# Interface mutations in a minibinder against streptococcal BlpT

The target was the Streptococcus helicase BlpT, represented by a sequence that may cover a single domain: MATFTNDTLKQVTTLINTLNQNFQNSKKGLGDEQRFQDNLDDMIRTIEKTKKINNVILLELEKFHQKASLLVGIGQLKLEIDAYQAWKAYDRFHFEYVKTNLKLYGPIAMM

The starting design was a 65-residue minibinder: SRRIVRELARILREYPYNPYYAALEIKKYKSRLSKRERRELARVVREVYRNDSEISDIIVRFILN

In silico complex, binder last:
Amino acid sequence: MATFTNDTLKQVTTLINTLNQNFQNSKKGLGDEQRFQDNLDDMIRTIEKTKKINNVILLELEKFHQKASLLVGIGQLKLEIDAYQAWKAYDRFHFEYVKTNLKLYGPIAMM
Amino acid sequence: SRRIVRELARILREYPYNPYYAALEIKKYKSRLSKRERRELARVVREVYRNDSEISDIIVRFILN
């Protein structure tokens, strides 16, 4: 499994900032977009306070992923192509680096 | 059916950790739930996720309403 390092912190910072920029460039200010933006703002504030990867930021990255998955998958929030691609890039990072290092999940979470 | 509601409620209470997968599980059975059963399950969802109303609101709005 992938190990979290200072390079990993730089990588996730880039992924989240890219998602935020692409989402802001394409959002229309309607409905659940504000919830997605609020979740991004909270995630960015947490990243900005983080000097080294730890369980606190791993948990926040997981919470962001869960809320974003709920909005995009169940809530039917539509991301324009550039934002969608940035979301998919974060989704792959989450699977590889966040989920595997956090170890907090039961059977429903592992699916 | 009453059995479906009880099982979904049990799963929500025991395994609340990934609300997206919980939502997908509920969605699988939505068409087999009466309006009253959906209201009952909505109360359970709001109880389980009471500390994060964004989660419960999305599940209730898009699946159980």

The site comprised a helical hydrophobic patch (L70, L71 and I74) bordered by charged and polar residues, including D32, R35, N39, Q66, K67 and Q76. The binder faced it with helices 2 and 4 and adjoining loops. All structures described here, like all gains, losses and neutral effects, were computed rather than measured. Each mutant was built on and compared with the current lead, initially the starting design.

## 1. Y20Q, D52Y, E54Y and I58Y

With the starting design as the baseline, Y20Q, D52Y, E54Y and I58Y together lowered predicted affinity. Binder Y20 and I58 had covered the hydrophobic patch, while D52 and E54 had made polar contacts with target K67 and N39, respectively. The mutant could not be placed reliably, and no single mutation could be blamed.

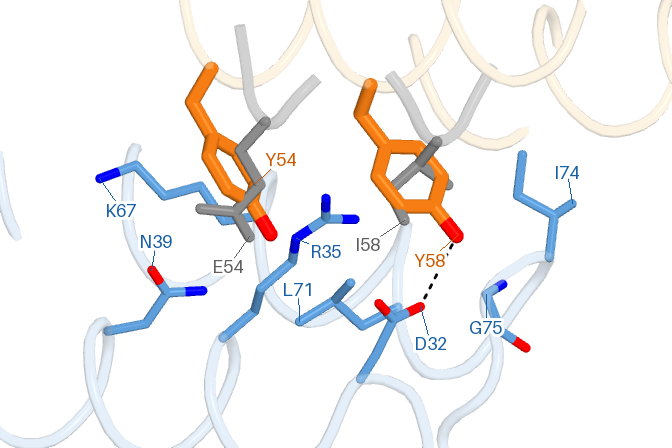
I58Y and E54Y near target R35, N39, K67 and L71, with old side chains in gray, new ones in orange and target residues in blue. Each close-up shows one of several predicted models, with close polar atoms joined by dashes; the text follows the consensus of the predictions, so the two can differ.

## 2. I59L

The affinity of the I59L mutant was estimated to be higher than that of the current lead. On helix 4, isoleucine had grazed target L70, whereas leucine lightly touched both L70 and I74. Binder I58 gained contact with target R35, and binder R61 met target Q76 and no longer lay near the like-charged R35, although binder Y20 and L24 lost contact with target I74. Moving the side-chain branch away from the backbone may have seated the helix better. This mutant became the current lead.

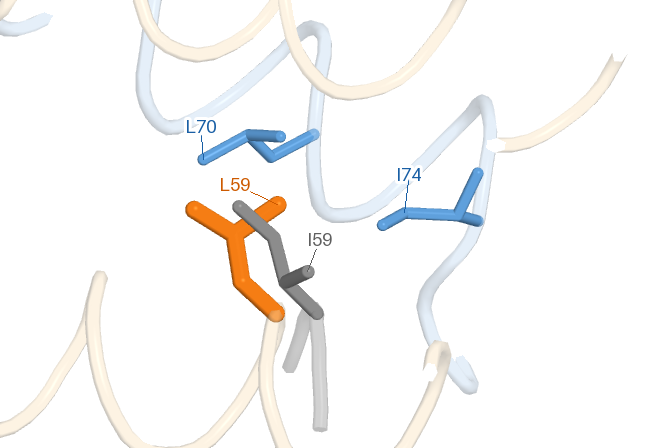
I59L beside target L70 and I74.

## 3. R61K

Introducing R61K into helix 4 greatly decreased predicted affinity. Arginine had formed a salt bridge with target D32 and rested against Q76, while lysine made only a hydrogen bond to Q76. Since the charge was retained, the reach and broad guanidinium group of arginine probably mattered.

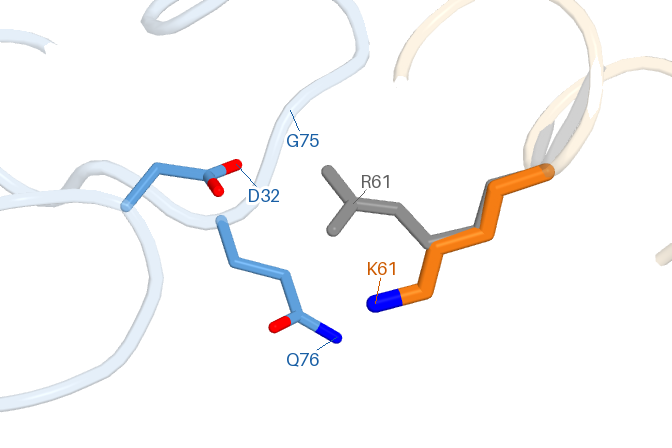
R61K with target D32, G75 and Q76.

## 4. D57E

For D57E, on helix 4, modelled binding held about level. The longer glutamate only brushed target R35, with which aspartate had formed a salt bridge. That pairing therefore appeared dispensable, though the current lead kept D57.

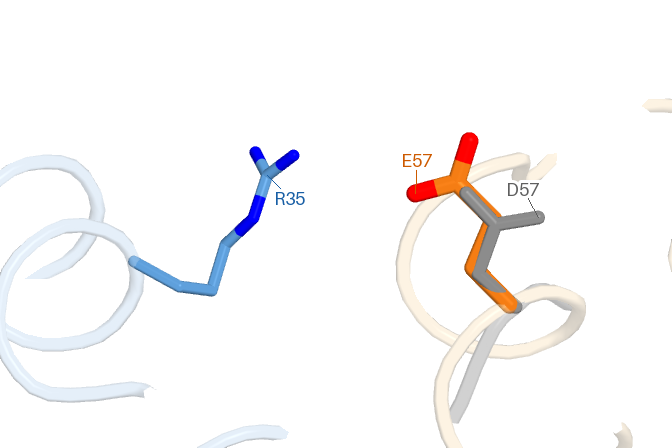
D57E next to target R35.

## 5. D52Y

The D52Y mutant showed essentially unchanged predicted binding. In the loop before helix 4, a salt bridge to target K67 gave way to a tyrosine with no persistent target contact, and the binder shifted on the site. The bridge seemed to offer little net benefit. The mutation was not retained.

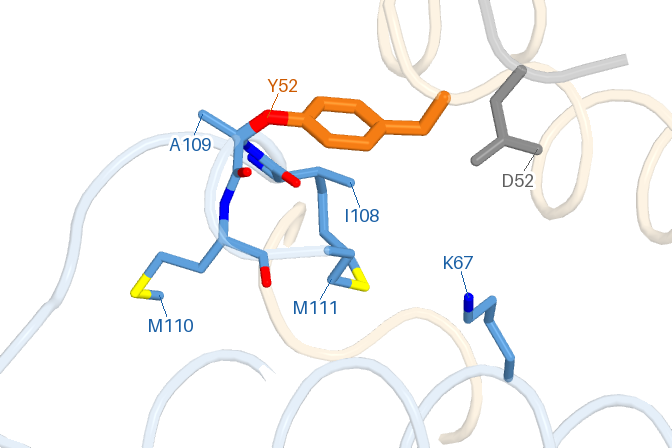
D52Y with target K67 and I108 to M111.

## 6. R61L

Relative to the current lead, R61L lowered computed affinity. Leucine, shorter and uncharged, lost the contacts with target D32 and Q76 and merely grazed R35. Binder D57 also lost its bridge to target R35, while binder Y20 gained contact with target G73. Loss of the D32 pairing was again a plausible cause, but the contacts did not establish why leucine cost less than lysine.

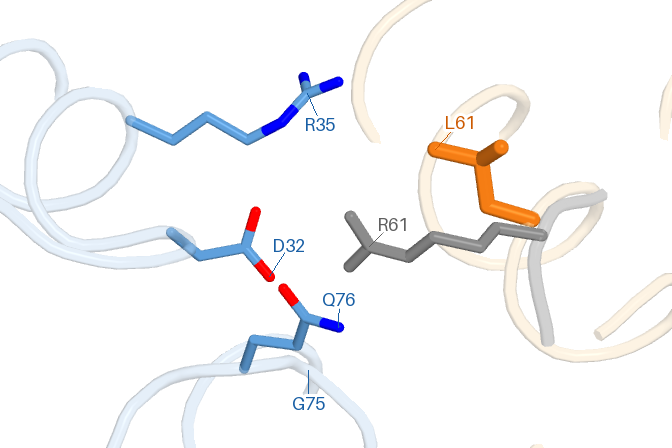
R61L among target D32, R35, G75 and Q76.

## 7. Y17V

The estimated affinity of the Y17V mutant was close to that of the current lead. Tyrosine, in the loop before helix 2, had only skimmed target Q66, so its ring probably contributed little. Valine made no lasting contact, and binder L59 settled against target L70. The lead was unchanged.

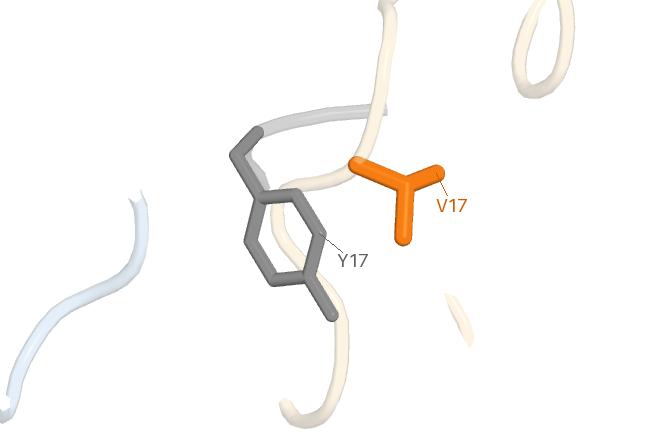
Y17V, with the previous binder superimposed on the new pose and no target residue near enough to draw.

## 8. L59A

Introducing L59A sharply decreased predicted affinity. Leucine had touched target L70 and I74 only lightly, yet the alanine mutant had no reliable binding mode. Hydrophobic bulk here may have supported the placement of helix 4 more than those modest contacts suggested.

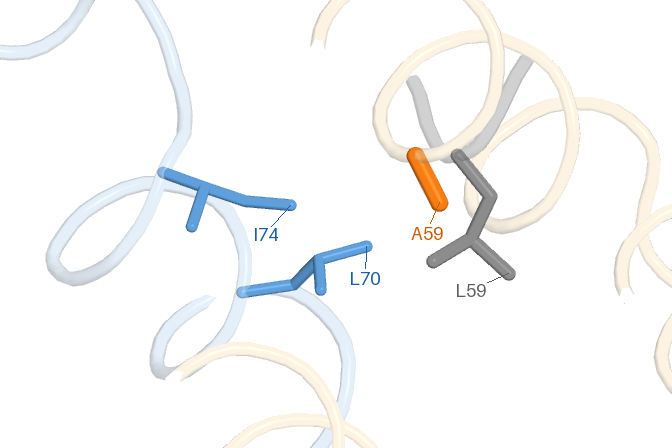
L59A beside target L70 and I74.

## 9. E54V

With E54V, on helix 4, modelled binding worsened. Glutamate had lain against target R35, hydrogen-bonded to N39 and formed a salt bridge with K67. Valine kept none of these contacts, and binder R61 came near the like-charged target R35. A short nonpolar side chain appeared ill suited to this basic, polar edge.

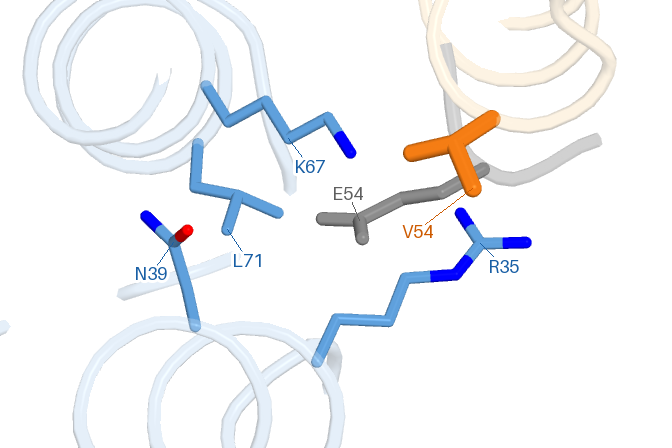
E54V with target R35, N39, K67 and L71.

## 10. F62I

The F62I mutant showed much poorer predicted binding. Near the end of helix 4, phenylalanine had packed against target I74; with isoleucine, no dependable complex was obtained. Hydrophobicity alone seemed insufficient, perhaps because a smaller, β-branched side chain could not replace the broad aromatic face.

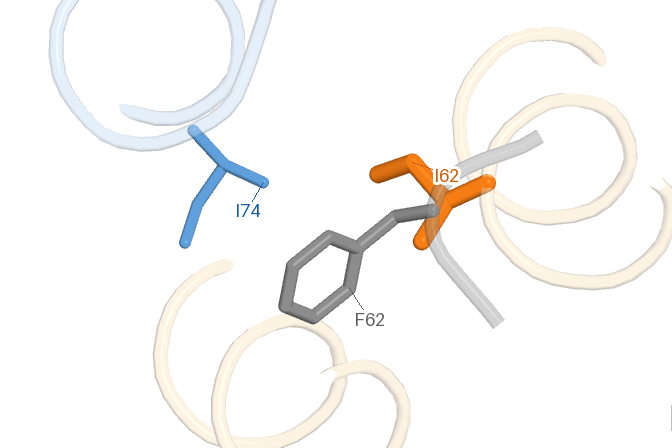
F62I next to target I74.

## 11. I55D

Against the current lead, I55D lowered predicted affinity. This helix 4 position kept its contact with target L70 and gained a salt bridge to K67, and binder Y20 and Y21 gained contacts with target Q66. However, binder E54 lost its hydrogen bond to target N39. That loss, and the cost of placing a carboxylate against a leucine, may have outweighed the gains.

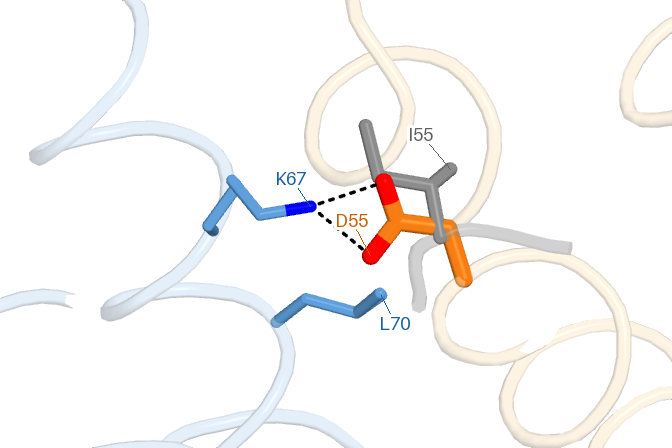
I55D with target K67 and L70.

## 12. D52S

The D52S mutant was estimated to bind more tightly than the current lead. Serine gave up the salt bridge to target K67 and made no stable target contact, so the contacts did not explain the gain. Tyrosine had removed the same charge without benefit, suggesting that a small polar residue might suit the loop itself. D52S was carried forward alongside I59L.

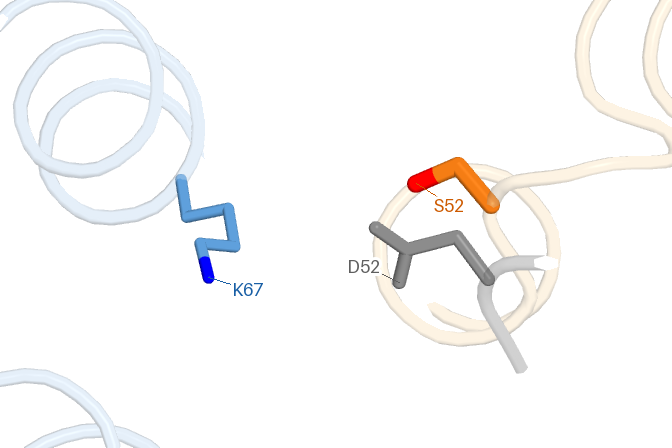
D52S near target K67.

## 13. P16A, E54D, I55L and R61K

Introducing P16A, E54D, I55L and R61K together greatly decreased computed affinity. Binder loop position 16 lost a faint contact with target A109. The shorter D54 formed a salt bridge with target R35 but lacked the hydrogen bond to N39, and binder L55 contacted target Q66 in place of L70. Binder K61 again lacked the bridge to target D32. R61K had been very costly alone and probably contributed, but the other effects could not be separated.

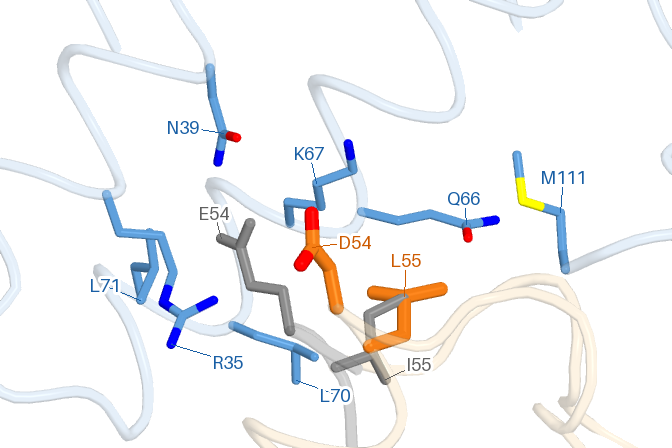
E54D and I55L among target R35, N39, Q66, K67 and L70.

## 14. Y20I, E54R, D57E and R61Y

For Y20I, E54R, D57E and R61Y combined, predicted binding worsened severely. The original residues had engaged target S69, N39, K67, R35, D32 and Q76, whereas the mutant could not be positioned with confidence. Reversing a charge beside target R35 and K67 and removing the partner of D32 were plausible causes, although neither was isolated here.

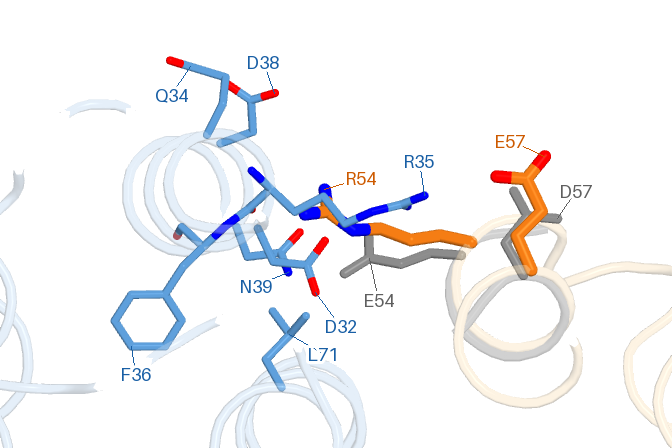
E54R and D57E, with the mutant overlaid on the earlier pose, near target D32, R35, D38 and N39.

## 15. I58F

The I58F mutant showed far poorer modelled binding. In the middle of helix 4, isoleucine had contacted target L71 and I74. Phenylalanine also reached L70 and G75, and binder Y20 and L24 regained contact with target I74. The added contacts did not account for the loss; the rigid ring may have been too bulky to fit without strain.

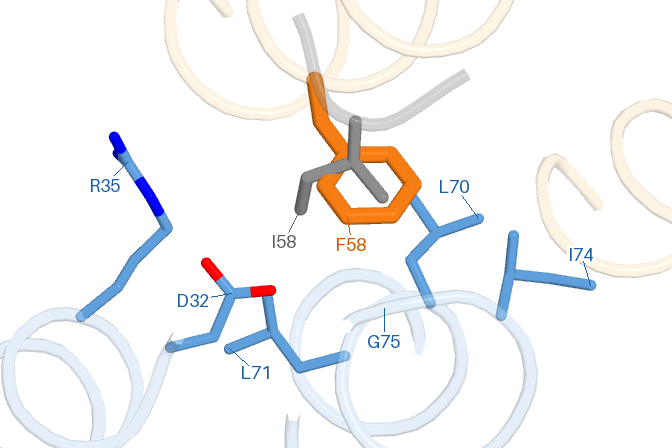
I58F against target L70, L71, I74 and G75.

## 16. Y17N, N18D, S52D and I58L

With the current lead as the baseline, Y17N, N18D, S52D and I58L together raised predicted affinity. Binder N17 kept a backbone hydrogen bond to target Q66 but lost tyrosine's contact with A109, while binder position 18 still made no regular contact. The restored D52 grazed target K63. Binder L58 lay against target L70 and L71, where isoleucine had met L71 and I74. Leucine may have fitted the patch better, but its effect was not isolated. All four mutations entered the current lead.

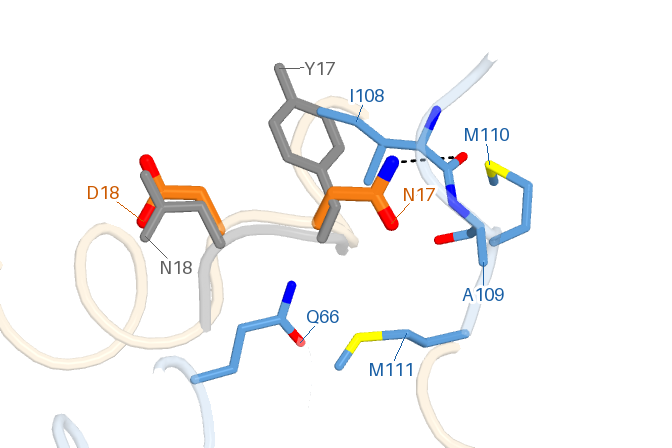
Y17N and N18D with target Q66 and I108 to M111.

## 17. K27R

The affinity of the K27R mutant was estimated to be similar to that of the current lead. On helix 2, lysine had made no sustained target contact, and arginine just reached target G73 and I74, neither of which offered a charged partner. The mutation was not retained.

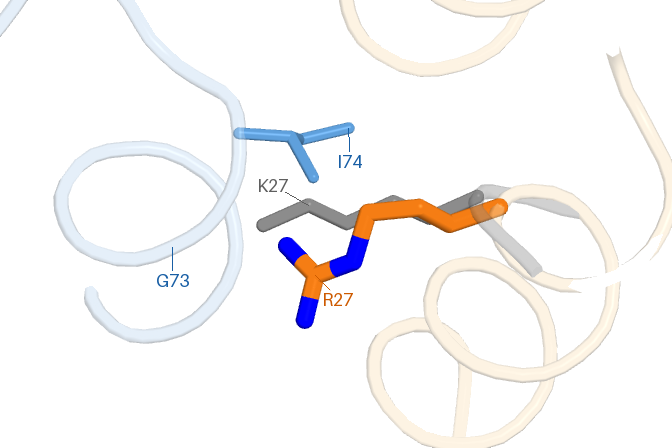
K27R near target G73 and I74.

## Final design and interface preferences

Mutant 16 was the best design overall, with far better predicted binding than the start, from which it differed by Y17N, N18D, I58L and I59L.

Its sequence was: SRRIVRELARILREYPNDPYYAALEIKKYKSRLSKRERRELARVVREVYRNDSEISDLLVRFILN

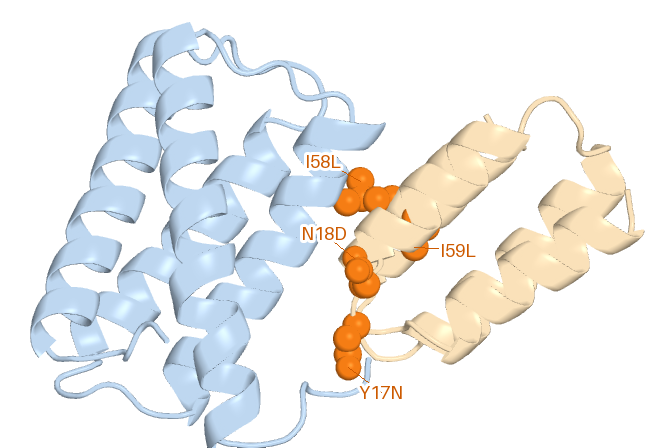
The final complex, with the target in pale blue, the binder in pale orange and side chains differing from the start as orange spheres.

The predictions favored a closely fitted hydrophobic face on helix 4 against target L70, L71 and I74: isoleucine at 55, a medium aliphatic residue at 58, leucine at 59 and phenylalanine at 62. Flanking it, they favored glutamate at 54 for target R35, N39 and K67, and arginine at 61 for target D32 and Q76. Binder P19, Y20 and A23 added packing from helix 2 but were not tested individually, while positions 17, 27, 52 and 57 tolerated the single substitutions tried.

The predictions disfavored a carboxylate at 55, an aromatic ring at 58, smaller side chains at 59 or 62, loss of the acid at 54, and replacement of R61, even by lysine. Additional contacts or salt bridges did not by themselves signal tighter predicted binding.